Interviewer: The target is TSP-13 from Cotesia, or possibly one domain of it: MKLNVLIFGLMTICVIYTSAYNKSCAKLGEICKDEADCCNKFDGCFLSVKEHVSRCQGDGLLDSSCRHPIECSRILGGTCKNGICNCKSDHRRYNRHRCKPRHLKPWAKWHDE

The starting antibody Fv, numbered sequentially along each chain, is: VH: QVQLVQSGAELKKPGSSVKVSCKASGYIFILYRINWVKQAPGQGLEWIGRINPFSDVTHYNQDFKDKATLTVDKSTNTAYMELSSLRSEDTAVYYCARSRTHYLSDWGQGTLVTVSS VL: DIQMTQSPSTLSASVGDRVTITCKASENLGYVVSWYQQKPGKAPKLLIYGSDILQTGVPSRFSGSGSGTDFTLTISSLQPDDFATYYCGQSLGGLATFGQGTKVEVK

Co-folded model of the target and the binder:
Amino acid sequence: MKLNVLIFGLMTICVIYTSAYNKSCAKLGEICKDEADCCNKFDGCFLSVKEHVSRCQGDGLLDSSCRHPIECSRILGGTCKNGICNCKSDHRRYNRHRCKPRHLKPWAKWHDE
Amino acid sequence: QVQLVQSGAELKKPGSSVKVSCKASGYIFILYRINWVKQAPGQGLEWIGRINPFSDVTHYNQDFKDKATLTVDKSTNTAYMELSSLRSEDTAVYYCARSRTHYLSDWGQGTLVTVSS
Amino acid sequence: DIQMTQSPSTLSASVGDRVTITCKASENLGYVVSWYQQKPGKAPKLLIYGSDILQTGVPSRFSGSGSGTDFTLTISSLQPDDFATYYCGQSLGGLATFGQGTKVEVK
């Protein structure tokens, strides 16, 4: 149903969350006021001092937003897949910053930091 | 060196209000959020809310939305929490803590607020 | 509201013991869980973030693990300085919550 119709007699009704209808969350690189604004809950809202605005950005770890594989370089065995930092196809998740090659058993050591 | 130095202990009567300060140093104040956390005597940690010093945007635990008001003064790098209509259950140590994203990395020393007749 | 449930609430241990504390979340947190240590009369101190990443200056006997809803803090060989209360926490989506705490005390 049309959420904004009720106010136009006077005005279009806004949904109960119109003041936050921006409401639709902020995507990677979009302006935010707080990390709660970001669509990806694993992203942060980081101030760009040069631009004087904050933008949603990934932190370079698994599940955070990305556009290019280099943005996920904090992850051993990681890459950018479908806009999300993830493991390379021949790797599996080990922890938030490491992907283990699939040919290794889950308990086998892999690049202790 | 990051420091969050809070104002001193307060003894208050029911019905009054209190304003606790948290002065930040050792980092760029507007790059980090300031969180406030309540710990009643013998109890665990309870998050009150968070303020973004750059935008003044606040988020509150629903249980505190009518109790606490969070503000900042960017000129003095100081965050404030005001508790209104004090009651005995507001007796607690109150902490400020900074965050950049999803964890509270640095904490103030705490401010004891005691509410008694 | 994301609830964090810690167990046990109290744990008696001796120096040298391996100590394990668990935290269960009511929702999937991925890896985004933090652990805090608090000694009597002191502010909490961040130990671990991102489930298993040690904060600078935290001894290597502390470790974290887990993802999704089940998380663990382990102290491999308990030291006298480690008798304290431990909290897990999360703040995904802008609202923070803590577990109820686990007091680690002298046996």

Designer: Every structure and binding outcome here comes from computational prediction, not from measurement.

Interviewer: The first candidate combines heavy-chain Arg100 to Tyr and Thr101 to Ser with light-chain Gly30 to Met and Leu92 to Asn. Is that positive, negative or null for affinity?

Designer: Negative, the prediction says. The changes fall in CDR-H3, CDR-L1 and CDR-L3, but neither this candidate nor the starting design settles reliably on the target, so contacts cannot explain the decline. The starting design remains the running best.

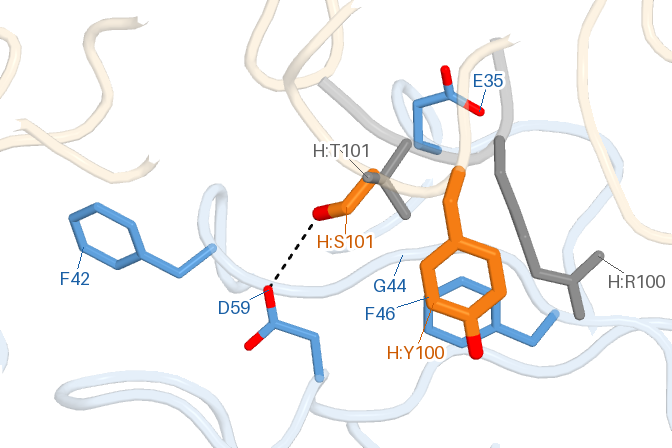
Heavy-chain Arg100 to Tyr and Thr101 to Ser are shown with target Glu35, Phe42 and Phe46, with old side chains gray, new ones orange and target residues blue. Each close-up shows one of several predicted models, with close polar atoms joined by dashes; the text goes by what most predictions agree on, which may be fewer bonds.

Interviewer: Does light-chain Tyr31 to Phe bring stronger binding than the running best?

Designer: Yes, stronger binding is predicted. With Tyr in this CDR-L1 position, the antibody has no dependable placement. With Phe it does, and the ring rests against the target's Arg93, Tyr94, Asn95 and Arg96. Only a hydroxyl is removed, so I infer that this patch suits an aromatic ring without a polar tip. The change is carried forward.

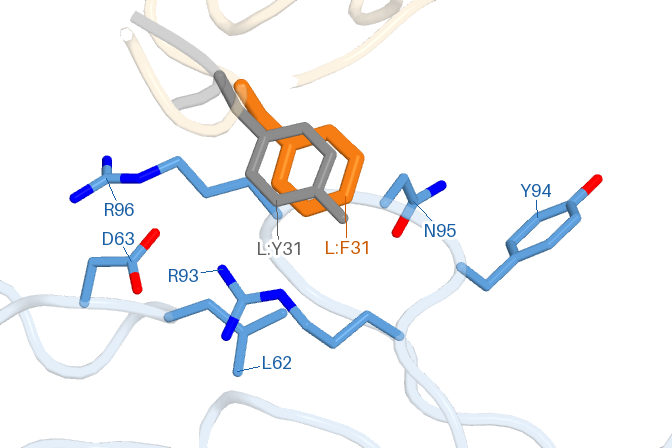
Light-chain Tyr31 to Phe is shown with target Leu62, Asp63 and Arg93 through Arg96.

Interviewer: Is light-chain Ile53 to Asp predicted to strengthen or weaken binding?

Designer: To strengthen it greatly. In CDR-L2, Ile53 simply leans on the target's His97, whereas Asp forms a hydrogen bond with it. A carboxylate is a good partner for histidine, and probably suits this arginine-rich stretch of the target better than a hydrocarbon does. Asp53 joins Phe31 in the running best.

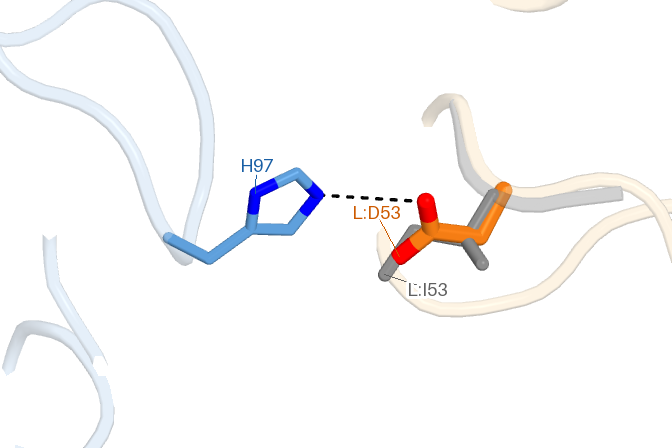
Light-chain Ile53 to Asp is shown with target His97.

Interviewer: Take heavy-chain Arg33 to Lys and Arg50 to Asn, with light-chain Phe31 to Tyr and Val32 to Ile. Does that candidate lose affinity?

Designer: Yes, a great deal of predicted affinity is lost. In the running best, heavy-chain Arg33 in CDR-H1 and Arg50 in CDR-H2 form salt bridges with the target's Asp34 and Glu35, while light-chain Val32 sits against target Phe42 and Arg96. The candidate has no clear docking position. It removes positive charge opposite an acidic patch and restores the hydroxyl at light-chain 31. Either could hurt, but the changes cannot be separated here, and none is kept.

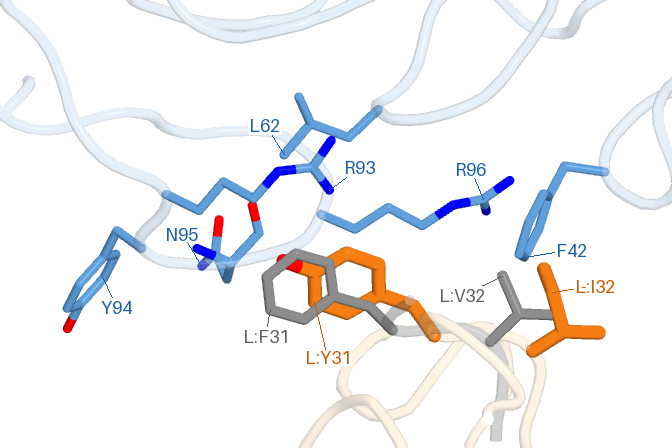
Light-chain Phe31 to Tyr and Val32 to Ile are shown with target Phe42, Leu62 and Arg93 through Arg96.

Interviewer: Does heavy-chain Arg33 to Tyr, with light-chain Leu29 to Ile, Leu92 to Arg and Gly93 to Phe, make the antibody stick better?

Designer: No, modelled binding is much worse, and the placement becomes uncertain. Tyr cannot reproduce the salt bridges of heavy-chain Arg33. In CDR-L3, Leu92 lies against the target's Lys41 and Phe42, so Arg may put like charges together, and Phe may crowd the spot where Gly93 grazes target Ala36 and Lys41. Those are only possibilities. The running best stands.

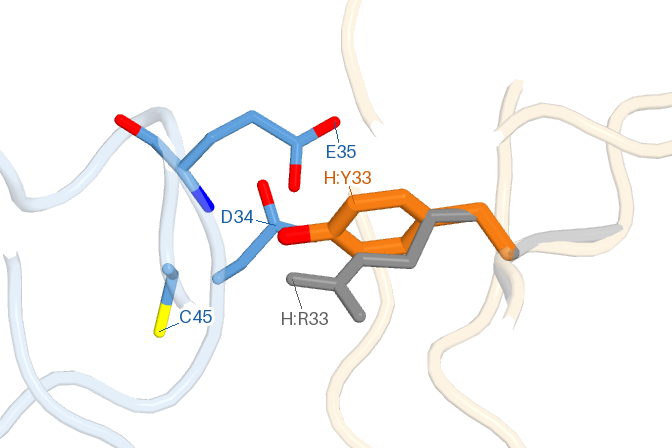
Heavy-chain Arg33 to Tyr is shown with target Asp34, Glu35 and Cys45, with the candidate laid onto the earlier design's pose.

Interviewer: How would you rate light-chain Leu29 to Ile alone: positive, negative or null?

Designer: Null, by the prediction. Either side chain only brushes the target's Phe42, so moving the branch point of this hydrophobic residue apparently matters little. The running best keeps Leu.

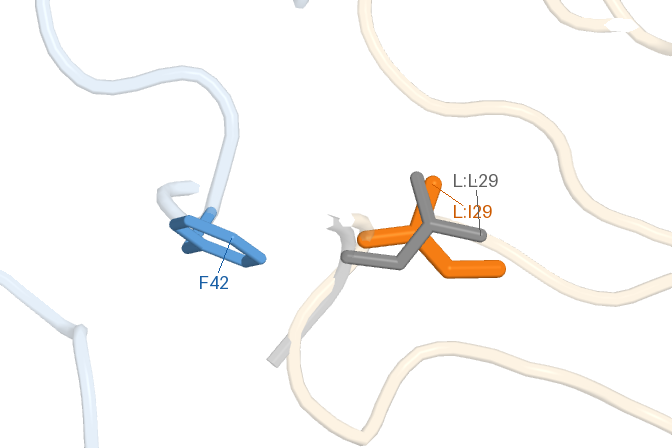
Light-chain Leu29 to Ile is shown with target Phe42.

Interviewer: Does heavy-chain Arg33 to Lys, by itself, give stronger binding?

Designer: No, predicted binding about matches the running best. Arg33 pairs with the target's Asp34 and Glu35 and hydrogen-bonds to the backbone of target Cys45. Lys keeps the backbone bond but gives up the salt bridges, so those seem dispensable here, perhaps because the positive charge remains and heavy-chain Arg50 can serve the same acidic patch. Arg33 stays.

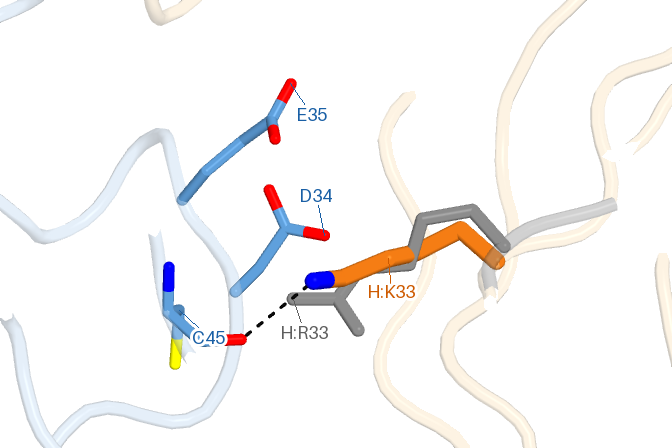
Heavy-chain Arg33 to Lys is shown with target Asp34, Glu35 and Cys45.

Interviewer: Is light-chain Gly30 to Leu expected to strengthen or weaken binding?

Designer: To weaken it sharply. Gly30 makes glancing contact with the target's Phe42, Asp63 and Arg93, and with Leu the model finds no convincing arrangement for the complex. There may be too little room for a side chain, or CDR-L1 may need a backbone shape that glycine allows. Gly is retained.

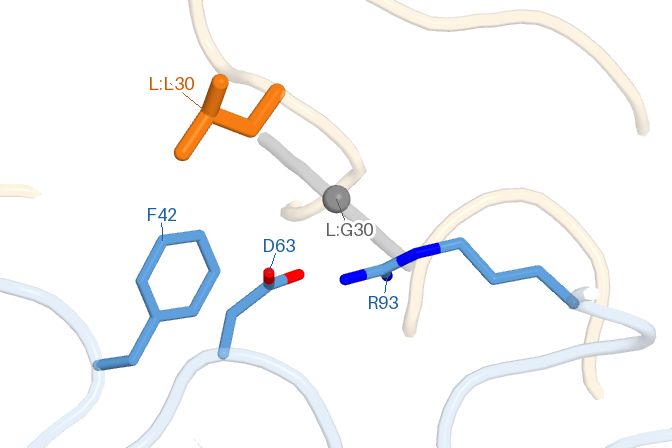
Light-chain Gly30 to Leu is shown with target Phe42, Asp63 and Arg93.

Interviewer: Is affinity lost with heavy-chain Phe54 to Tyr plus light-chain Gly30 to Glu, Asp53 to Ile and Leu92 to Phe?

Designer: Yes, the predicted loss is large, and no reliable pose remains. Heavy-chain Phe54, in CDR-H2, had been resting on the target's Leu47 and His52. I am more suspicious of the light-chain changes, which replace Gly30 again and remove the Asp53 that bonds to target His97, but this candidate isolates no cause. Nothing carries forward.

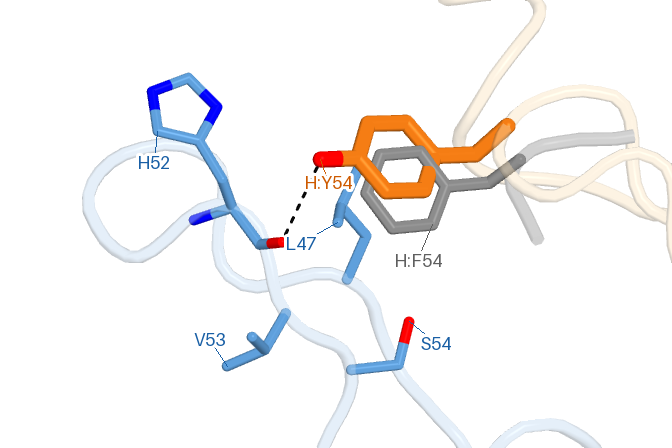
Heavy-chain Phe54 to Tyr is shown with target Leu47, His52, Val53 and Ser54.

Interviewer: Do heavy-chain Phe54 to Tyr and Ser55 to Ala, with light-chain Leu29 to Ile and Ser91 to Leu, help the antibody hold on?

Designer: Yes, modelled binding improves. Heavy-chain Tyr54 keeps the ring against the target's Leu47 and His52 and adds a hydrogen bond to the His52 backbone. Heavy-chain Ala55 loses the serine's bond to the backbone of target Lys33 and now only skims that residue, while heavy-chain His59 loses its hydrogen bond and packing with target Asp34. Light-chain Ile29 still brushes target Phe42, and light-chain 91 has no consistent contact before or after. With contacts both gained and lost, the credit belongs to the set, and all four changes enter the running best.

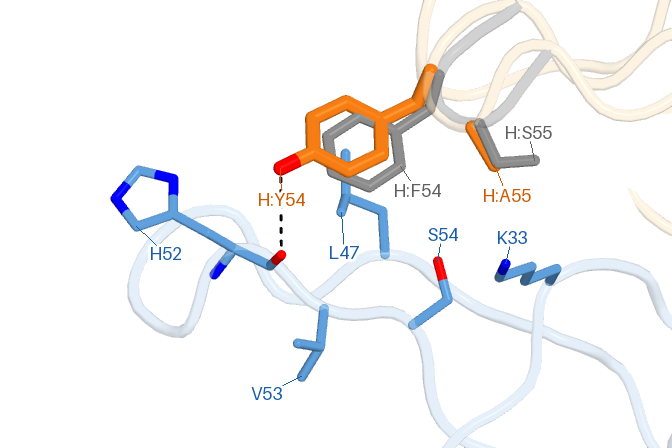
Heavy-chain Phe54 to Tyr and Ser55 to Ala are shown with target Lys33, Leu47 and His52.

Interviewer: Rate heavy-chain His59 to Ile for affinity: positive, negative or null?

Designer: The prediction is null. In CDR-H2, His59 rests on the target's Ala36, and Ile rests on target Asp34 instead. It looks like an even trade of packing partners, so His stays.

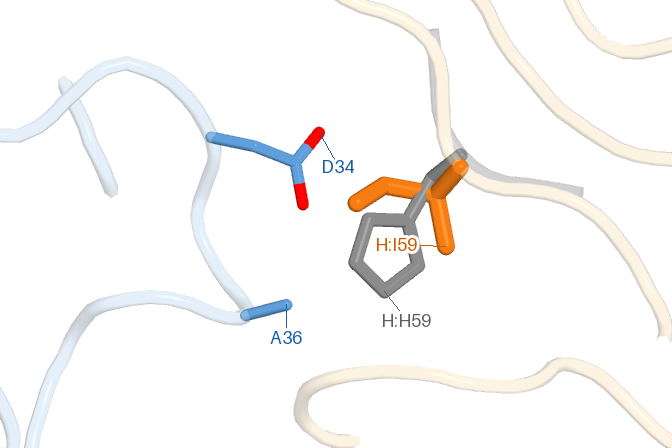
Heavy-chain His59 to Ile is shown with target Asp34 and Ala36.

Interviewer: Does heavy-chain Arg33 to His bind more strongly than the running best?

Designer: No, predicted binding weakens a great deal. His hardly reaches the target's Asp34, and the salt bridges and the bond to the target's Cys45 backbone disappear. Light-chain Val32 also comes away from target Arg96. Since Lys is tolerated, I infer that this position needs a long, positively charged side chain that can reach that backbone. His is shorter and mostly neutral. Arg is kept.

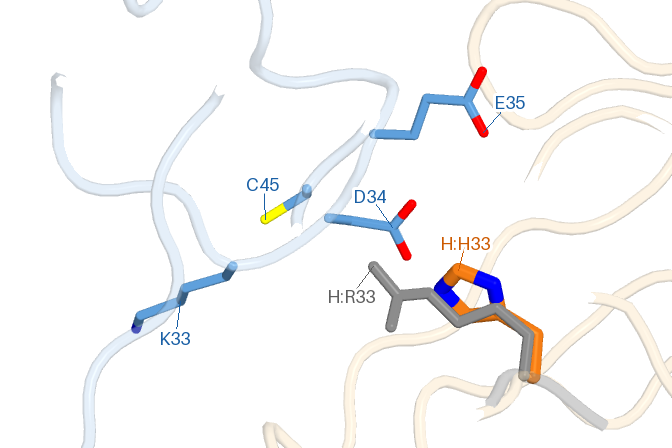
Heavy-chain Arg33 to His is shown with target Lys33, Asp34, Glu35 and Cys45.

Interviewer: Which way is light-chain Phe31 to Leu predicted to move binding?

Designer: Toward much weaker binding. Phe spans the target's Arg93 through Arg96. Leu holds on to target Asn95 and Arg96 and picks up Leu62, but loses Arg93 and Tyr94. Heavy-chain His59 regains packing with target Asp34, apparently without making up the difference. Hydrophobicity alone seems insufficient: given the result with Tyr, the site appears to favor a broad, flat ring with no hydroxyl. Phe31 remains.

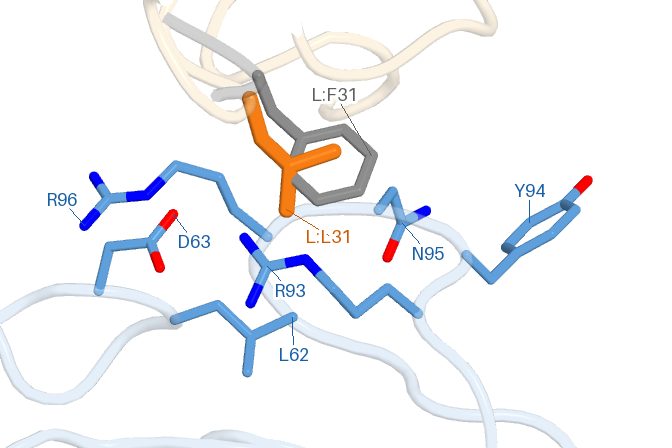
Light-chain Phe31 to Leu is shown with target Leu62, Asp63 and Arg93 through Arg96.

Interviewer: Does the candidate with light-chain Gly30 to Arg lose affinity?

Designer: Yes, heavily, according to the prediction. Arg presses on the target's Phe42 and Asp63, which Gly only grazes, and light-chain Asp53 gains a salt bridge with target Arg96. But light-chain Phe31 loses target Arg93 and Tyr94, and light-chain Val32 loses its packing on target Arg96. The added side chain seems to displace its neighbors from more valuable contacts. The running best is unchanged.

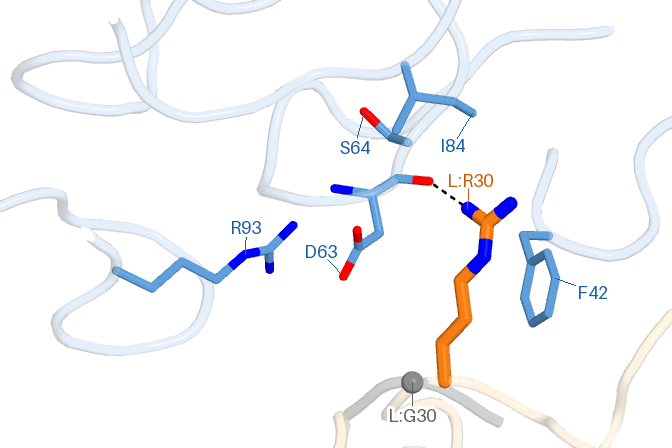
Light-chain Gly30 to Arg is shown with target Phe42, Asp63 and Arg93.

Interviewer: Does changing heavy-chain Tyr54 to Phe make the antibody stick better?

Designer: No, computed binding stays roughly where it was. The hydrogen bond to the target's His52 backbone goes, while the ring still lies against target Leu47 and His52. That suggests the hydroxyl adds little and does not, by itself, account for the gain when Tyr came in with three other changes. Tyr stays in the running best.

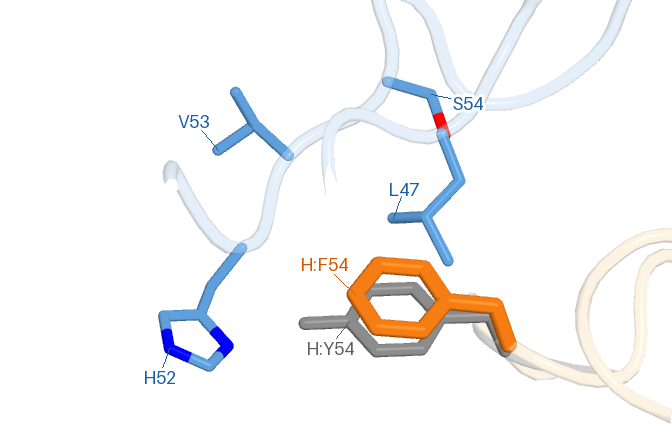
Heavy-chain Tyr54 to Phe is shown with target Leu47, His52, Val53 and Ser54.

Interviewer: Consider heavy-chain Ile30 to Val with light-chain Phe31 to Ile, Val32 to Ser and Leu92 to Phe. Positive, negative or null?

Designer: Strongly negative in the prediction, with no trustworthy placement. Each change alters a packing residue: heavy-chain Ile30 against the target's Leu47, light-chain Phe31 against target Arg93 through Arg96, and light-chain Val32 and Leu92 around target Phe42. Losing the Phe31 ring is a plausible cause, given the Leu result, but the others may contribute. None is adopted.

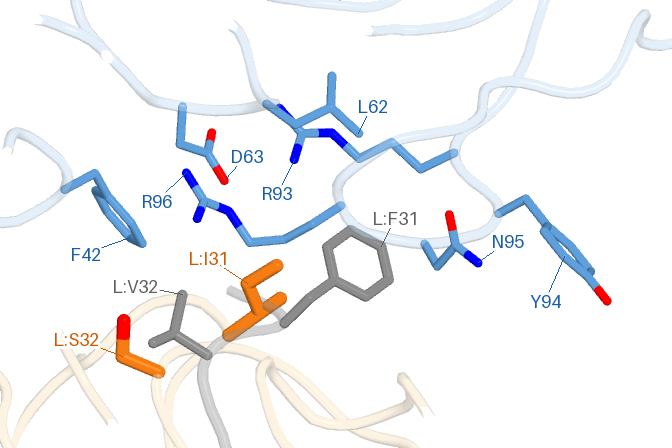
Light-chain Phe31 to Ile and Val32 to Ser are shown with target Phe42, Leu62 and Arg93 through Arg96.

Interviewer: Does light-chain Gly30 to Ile bring stronger binding?

Designer: No, predicted binding is far weaker. Ile makes fuller contact with the target's Phe42 and Asp63, but light-chain Phe31 slips off target Arg93. Leu, Arg and Ile all fare badly as single changes, which points to bulk or loop shape more than charge. Gly stays.

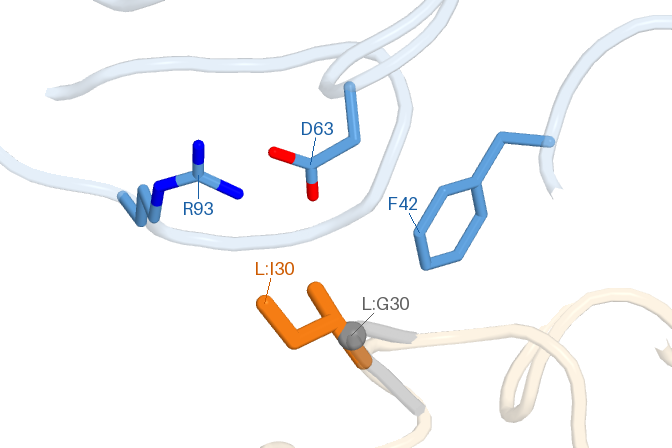
Light-chain Gly30 to Ile is shown with target Phe42, Asp63 and Arg93.

Interviewer: Which design is best overall?

Designer: The one carrying heavy-chain Phe54 to Tyr and Ser55 to Ala, with light-chain Leu29 to Ile, Tyr31 to Phe, Ile53 to Asp and Ser91 to Leu. It is predicted to bind far better than the start, though confidence in its interface is only moderate. Its sequence is: VH: QVQLVQSGAELKKPGSSVKVSCKASGYIFILYRINWVKQAPGQGLEWIGRINPYADVTHYNQDFKDKATLTVDKSTNTAYMELSSLRSEDTAVYYCARSRTHYLSDWGQGTLVTVSS VL: DIQMTQSPSTLSASVGDRVTITCKASENIGFVVSWYQQKPGKAPKLLIYGSDDLQTGVPSRFSGSGSGTDFTLTISSLQPDDFATYYCGQLLGGLATFGQGTKVEVK

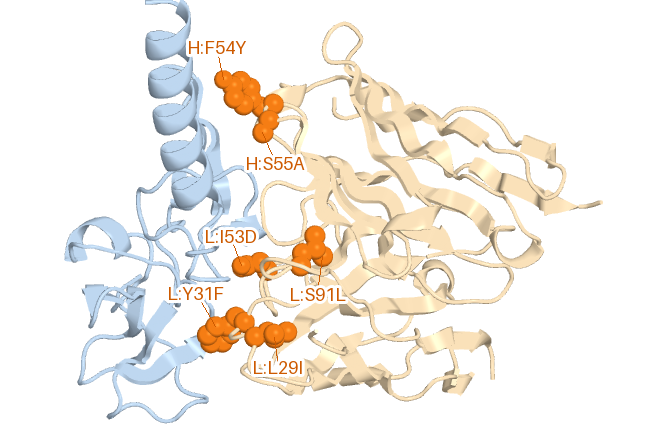
The whole final complex is shown with the target pale blue, the antibody pale orange and the side chains that differ from the start as orange spheres.

Interviewer: What does this target want from a binder?

Designer: On the light chain, the predictions favor Phe31 against the target's Arg93 through Arg96, Gly30 beside it, and a hydrogen-bonding Asp53 facing target His97. On the heavy chain, they favor a long, positive side chain at 33, Arg or Lys, near target Asp34, Glu35 and Cys45. Heavy-chain 54 accepts either Phe or Tyr against target Leu47 and His52, and heavy-chain 59 and light-chain 29 each tolerate Ile.

Other modelled contacts are never tested alone. They include salt bridges from heavy-chain Arg50 to the acidic patch and from light-chain Glu27 to target Lys41, CDR-H3 packing against target Phe42 and Phe46, and the hydrophobic light-chain Val32 and Leu92 around target Phe42.

The predictions argue against a bulky residue at light-chain 30, Leu or Tyr at light-chain 31, Ile at light-chain 53 and His at heavy-chain 33. Above all, they disfavor new contacts that come at the expense of light-chain Phe31's fit.